Designing a minibinder against a nuclear transport factor 2 family protein

The target is a nuclear transport factor 2 family protein from Comamonadaceae.

Target sequence: MSAEAVTQITQLLYRYAEHIDQGQLEQAAAMFAQARIHAGGKQPLDVRELLALWRRLLILYPCGTPRTRHLITNSIINVADDRLSASARSCYTVLQAVDGFALQAIASGCYHDRFSCIDGVWQFAERDYRQLDFVGDLSRHLRTVVKPGAIE

Starting binder: NKEEIIELMEELLEEIIKELKEENDEEEIEEFEKIFMNFFDGMGDMDDPEEIVKEFIRFLLMV

Computed backbone of the complex, before any changes:
Amino acid sequence: MSAEAVTQITQLLYRYAEHIDQGQLEQAAAMFAQARIHAGGKQPLDVRELLALWRRLLILYPCGTPRTRHLITNSIINVADDRLSASARSCYTVLQAVDGFALQAIASGCYHDRFSCIDGVWQFAERDYRQLDFVGDLSRHLRTVVKPGAIE
Amino acid sequence: NKEEIIELMEELLEEIIKELKEENDEEEIEEFEKIFMNFFDGMGDMDDPEEIVKEFIRFLLMV
Repeated sequence: MSAEAVTQITQLLYRYAEHIDQGQLEQAAAMFAQARIHAGGKQPLDVRELLALWRRLLILYPCGTPRTRHLITNSIINVADDRLSASARSCYTVLQAVDGFALQAIASGCYHDRFSCIDGVWQFAERDYRQLDFVGDLSRHLRTVVKPGAIE
Repeated sequence: NKEEIIELMEELLEEIIKELKEENDEEEIEEFEKIFMNFFDGMGDMDDPEEIVKEFIRFLLMV
């Protein structure tokens, strides 16, 4: 029975979303302290590189947040038979609202994650951001962004 | 196109480097150069402009 592992992993997914949406970039990054992060580019990033990029690329508003809401949905979680590793595939949708920018979805895709259990505690081992399915208007979220029309 | 994305990334890197120098954080400059070089290496095998734009957005959009 893997119900306890599924619960812990689900909490990791939700804590990540909460930290990002509250502008708590150091806390979000700390969740990946032992993880590899796959994004654009040939090599995975480590947590230091991820945090450095977030600090320079994410727009934080005067309230201290990016004014986003990450919705994590439809998670499919598989726990290995030895209960020491797991994988998850989750859909995400990022909503944003700022002055002059009505509440709207700005991106949607899937996270592909792997997890390790160490001393009974689950933690991220890999976060794969490479499945980006739908791009809205990212101009209020990311510094130096290409608008959706540039993709067409 | 690929050239336009490369120019945008180079401009972004130059802006970040300038900020790091102004903030006396020069130790991070090599780190950002490594990160951006990783992105440029990833694009090296791409010819499709649509895929290049998606790779650029994936690099920026770690949400």

All structures and effects on binding described here are computed predictions, untested by experiment.

What does I52A+L61F do to the starting binder? It is expected to help, and becomes the baseline. Position 52 has no steady contact either way. In the binder's tail, L61 meets target L132, L138 and L142, while F61 adds Y92, A107 and H141. The ring may fill this largely hydrophobic pocket better, though the two changes are not tested separately.

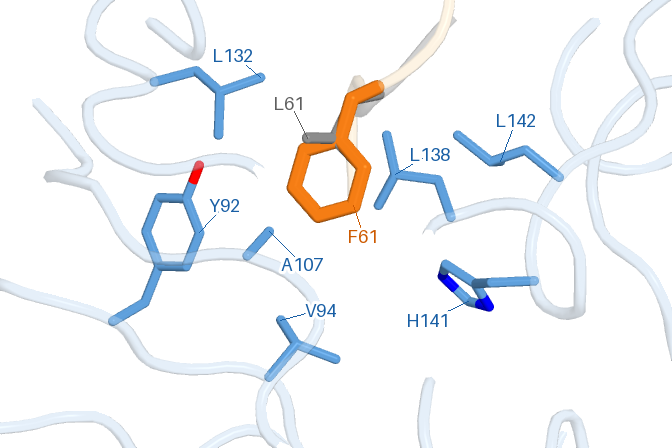
L61F beside target Y92, A107, L132, L138, H141 and L142, with the old side chain gray, the new one orange and the target blue. Each close-up shows one of several predicted models, with close polar atoms joined by dashes; the description keeps to bonds found in a majority of the models.

How about E19S+D45S? This is expected to hurt badly. In the binder's first helix, E19 forms salt bridges with target R56 and R143, whereas serine offers only a hydrogen bond to R56. Position 45 loses its bridge to target K42. Both acids plausibly matter because they face positive charges.

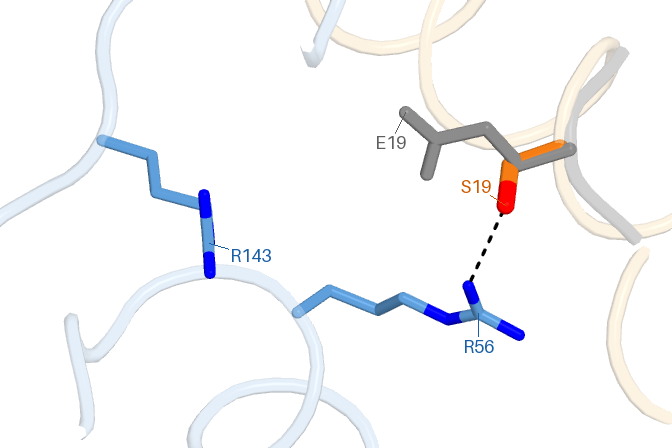
E19S with target R56 and R143.

What happens with L12W+E15Q? Predicted binding suffers greatly. Tryptophan keeps the leucine's contact with target L57 but trades R143 for T144 and V145. Neutral Q15 gives up a salt bridge to R143, and binder E19 loses its own, so the first helix seems to let go of that arginine.

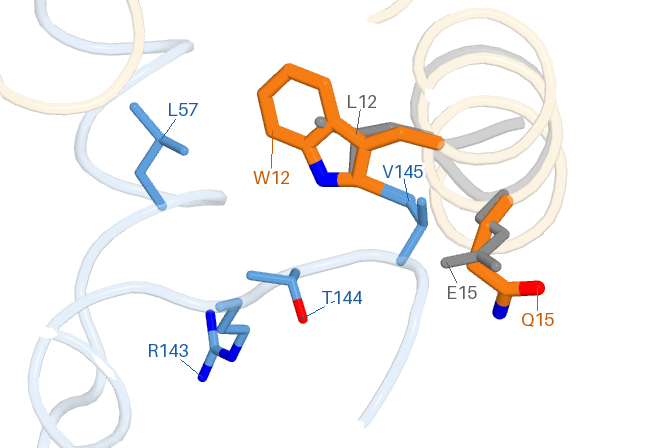
L12W+E15Q with target L57, R143, T144 and V145.

Where does E28I+I57T lead? To a large expected loss. I28 gains a contact with target R48, while in the third helix, polar T57 only grazes the target's hydrophobic surface, much as isoleucine did. These local contacts explain little, but the binder's links to target R143 disappear again.

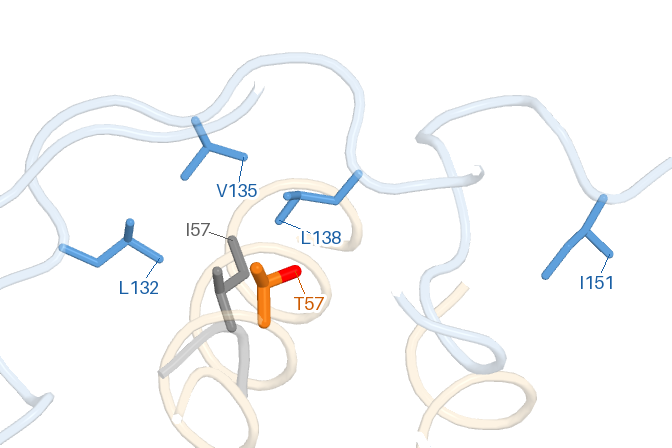
I57T with target L132, V135, L138 and I151.

What about two conservative changes, I35V+I57L? They are expected to hurt severely. Baseline I35, in the second helix, rests against target E49 and L53, and valine may be too short to do so. That is a guess, since the model cannot place this binder reliably.

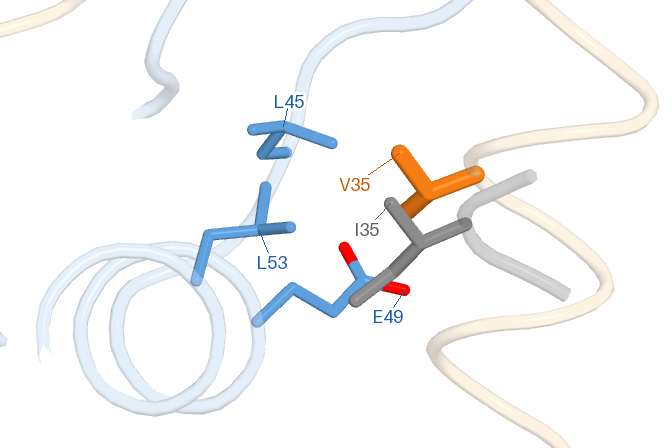
I35V with target L45, E49 and L53.

How does F32L+F56L fare? It too is expected to hurt a great deal. Binder F32 lies across A52, L53 and R56 on a target helix, and leucine reaches only the first two. Position 56 loses touch with target I151. The smaller side chains probably cover too little surface.

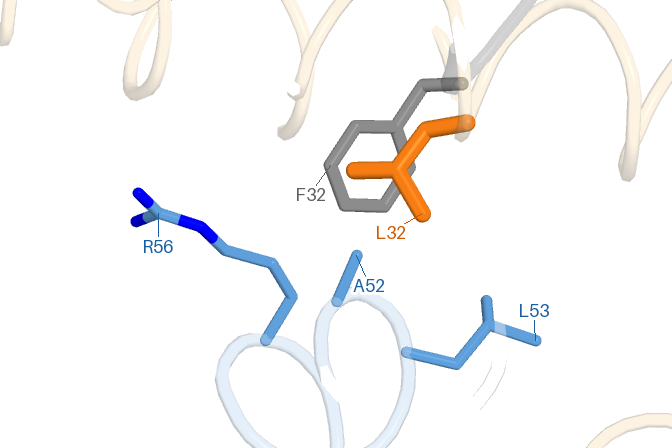
F32L with target A52, L53 and R56.

What would L20K+L60V do? The prediction is far weaker binding. Binder L20 leans on target R56, but lysine makes no steady contact, perhaps repelled by the like charge. V60 settles against target L142, which leucine only brushed, while the first helix loses R143.

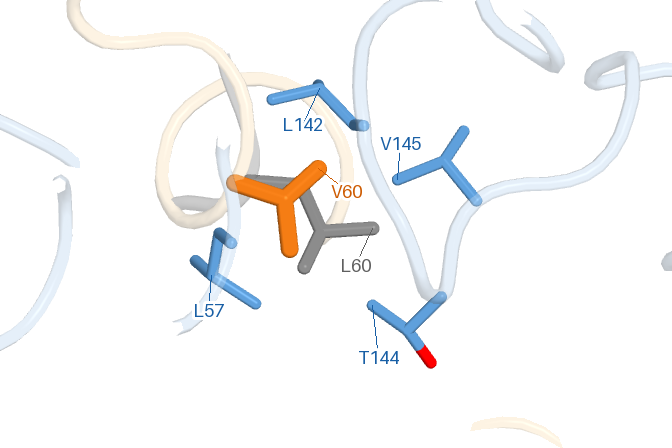
L60V with target L57, L142, T144 and V145.

And two aspartates, L20D+F61D? These are expected to hurt heavily, and no dependable bound structure emerges. Position 20 gives up the leucine beside target R56, and position 61 the pocket-filling ring. Burying a charge among the target's leucines would likely be costly.

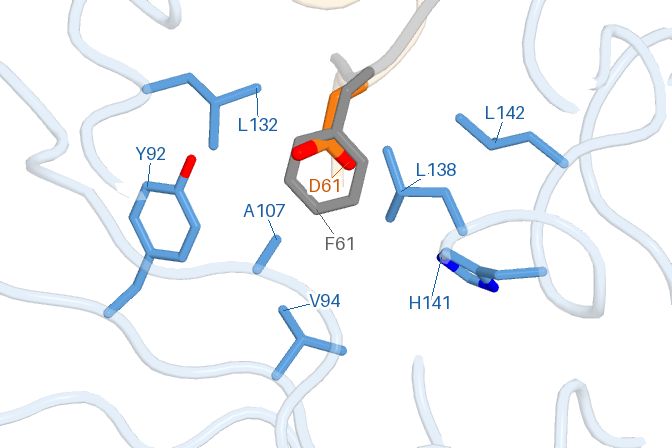
F61D with target Y92, V94, A107, L132, L138, H141 and L142.

What do the added hydroxyls of F56Y+F61Y bring? They are expected to make little difference, so the baseline stays. Y56 slips off target I151, but Y61 keeps all the phenylalanine's partners. The pocket appears to accept either ring.

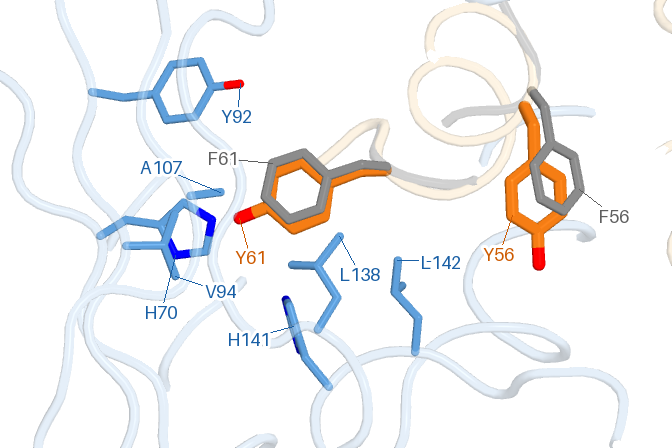
F56Y+F61Y with target H70, Y92, V94, A107, L138, H141 and L142.

What follows from I16W+V63M? The pair is expected to hurt considerably. W16 keeps target R56 and adds L57 and T144, while terminal M63 adds contacts including H141 and L142. Yet binder L12 and E15 lose target R143, possibly displaced by the bulky tryptophan. A side chain can touch more without improving the design.

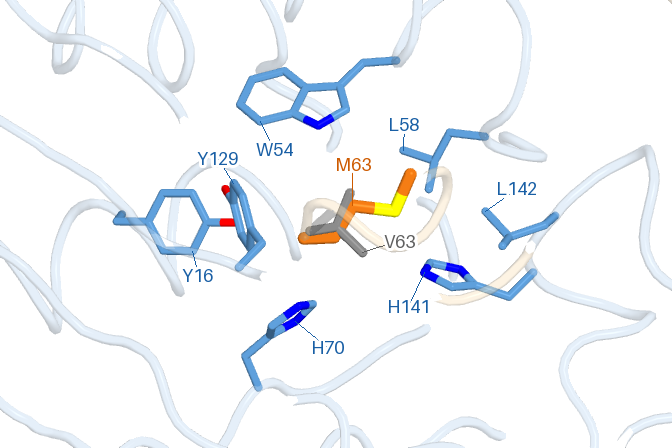
V63M with target Y16, W54, L58, H70, Y129, H141 and L142.

How does the binder take E19K+R58K? Very poorly, by prediction. K19 puts a positive charge where glutamate bridged target R56 and R143, and repulsion is a likely result. K58 touches target L132 but lacks the arginine's hydrogen bond to the backbone of target R130.

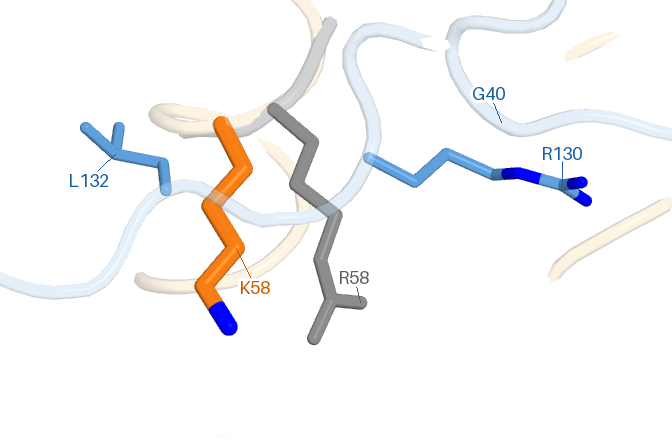
R58K with target G40, R130 and L132.

What comes of M62A+V63Q in the tail? It is expected to hurt. Binder M62 nestles among target A39, L45, L50, L53 and Y129, and alanine retains only Y129. Q63 hydrogen-bonds to target W54 and Y129, but the binder shifts position, perhaps because the methionine's pocket is left unfilled.

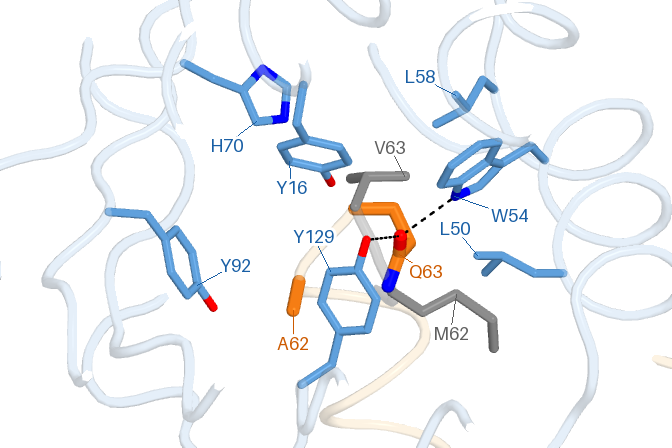
M62A+V63Q with target Y16, L50, W54, L58, H70, Y92 and Y129.

And F32W+M62V? This design is also expected to hurt binding. W32 keeps the phenylalanine's contacts and adds target L57, but V62 falls short of target A39 and L45. As with alanine, the result is consistent with position 62 needing length, though the tryptophan could contribute.

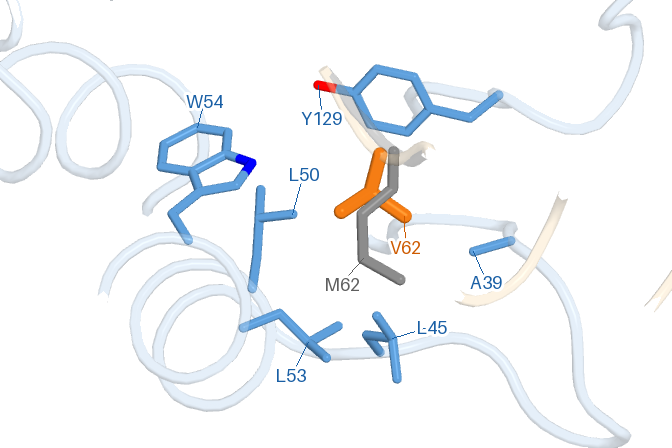
M62V with target A39, L45, L50, L53, W54 and Y129.

What should we expect from E19A+F39L? A steep drop in predicted binding, with no trustworthy placement on the target. Binder F39 only skimmed target G41, whereas E19 held two arginines that alanine cannot pair with. All three designs replacing E19 fare badly, though each carries another change.

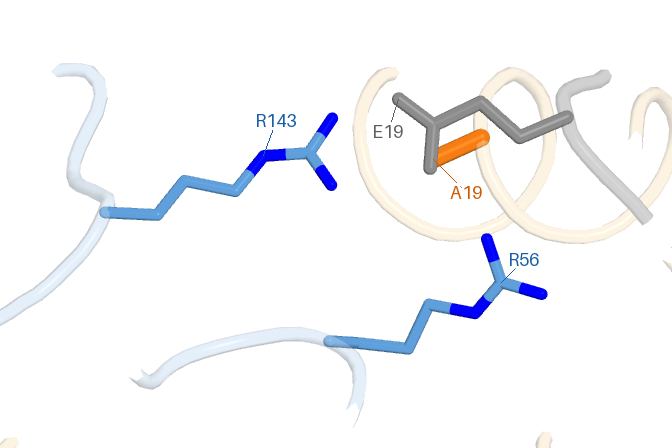
E19A, overlaid on the baseline's pose, with target R56 and R143.

What about I57L+R58Y in the third helix? It is expected to help, and both changes enter the baseline. Binder L57 rests on target I151, which isoleucine hardly reached. Y58 preserves the hydrogen bond to the backbone of target R130 and adds packing on L132, so it may combine polar and hydrophobic roles. I57L also appeared with I35V, which casts suspicion on the valine in that earlier design.

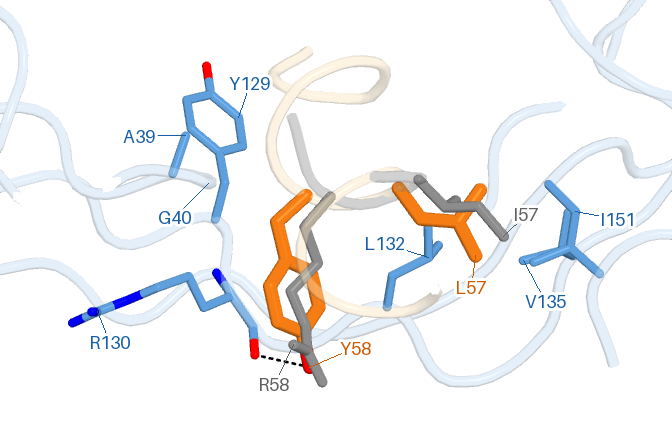
I57L+R58Y with target A39, G40, Y129, R130, L132, V135 and I151.

How does Y58L+V63L compare? It is expected to hurt. Binder L58 still touches target R130 and L132 but loses the hydrogen bond. L63 trades target W54 and L58 for Y92, which binder F61 now loses along with V94, hinting at competition for space.

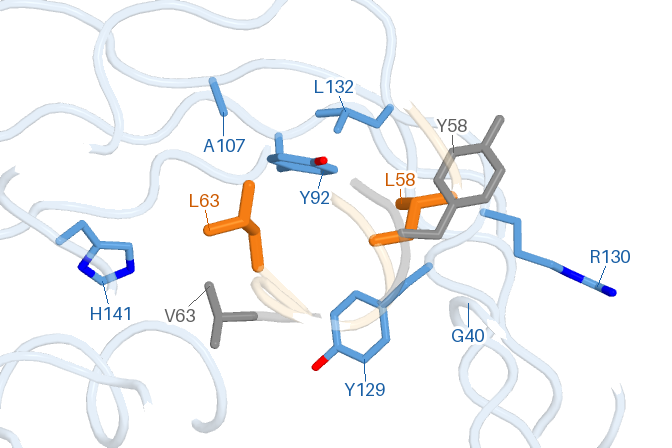
Y58L+V63L with target G40, Y92, A107, Y129, R130, L132 and H141.

What does V53K+V63Q do? This pair is expected to help and becomes the baseline. K53 touches target I151 just as valine did. Q63 keeps backbone hydrogen bonds to target Y16 and Y111, adds one to H70, and bonds to H141 through its side chain. Glutamine may suit this partly polar site when M62 remains in place, though the lysine's share is unknown.

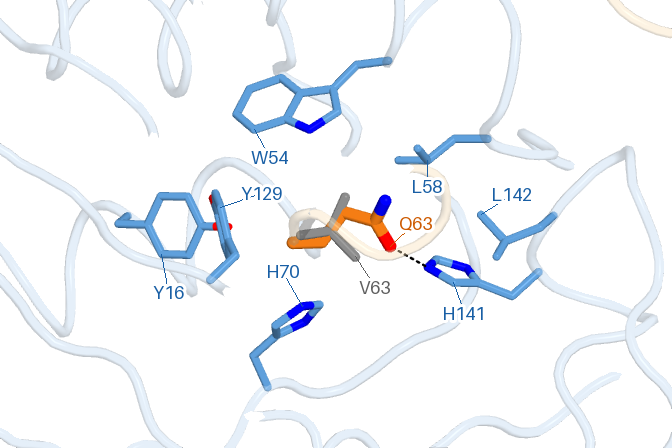
V63Q with target Y16, W54, L58, H70, Y129, H141 and L142.

What of F32I+F59M? It is expected to hurt sharply, and the baseline stands. M59 keeps the phenylalanine's contacts with target G40 and L53, but I32 retains only target A52, losing L53 and R56. As with leucine, the missing ring at position 32 is a plausible cause.

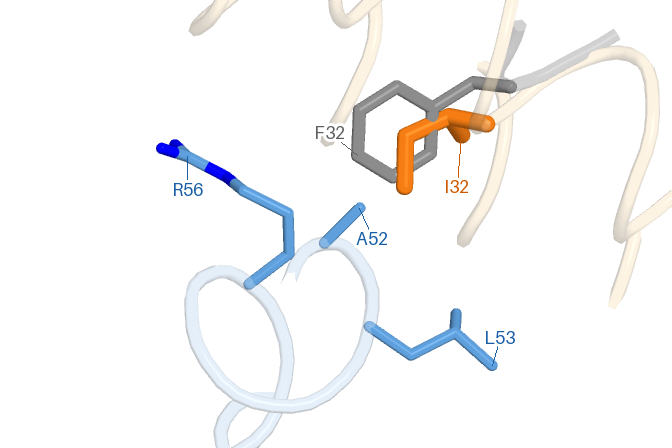
F32I with target A52, L53 and R56.

The best design carries I52A+V53K+I57L+R58Y+L61F+V63Q. It is predicted to bind far better than the start, with a confidently modelled interface.

Its sequence: NKEEIIELMEELLEEIIKELKEENDEEEIEEFEKIFMNFFDGMGDMDDPEEAKKEFLYFLFMQ

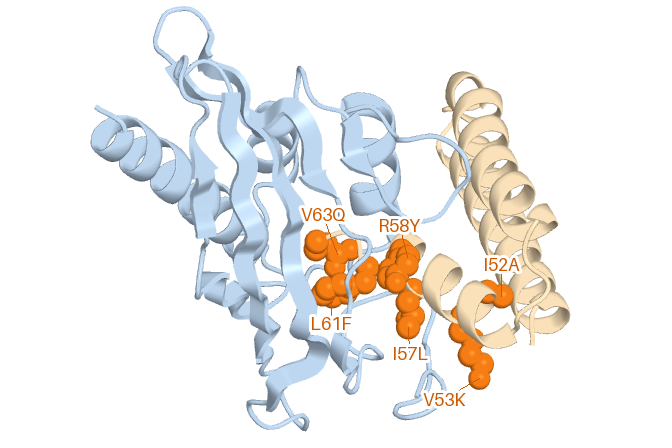
The final complex, with the target pale blue, the binder pale orange and side chains that differ from the start as orange spheres.

So what does this target want? Since changes came in pairs, preferences at single positions are inferences. In the binder's first helix, the predictions favor acids at 15, 19 and 23 facing target R56 and R143, with moderately sized hydrophobic residues at 12, 16 and 20. In the second, they favor phenylalanine at 32 and isoleucine at 35 against the target helix around L53, while N38 hydrogen-bonds to the target's backbone at K42 and Q43.

Toward the binder's end, they favor leucine at 57, a tyrosine at 58 that both packs and hydrogen-bonds, an aromatic ring at 61, a long methionine at 62 and a polar glutamine at 63. They argue against removing the acids, placing lysine beside the target's arginines, crowding the first helix with tryptophan, shrinking side chains 32, 35 or 62, and burying a charge at 61.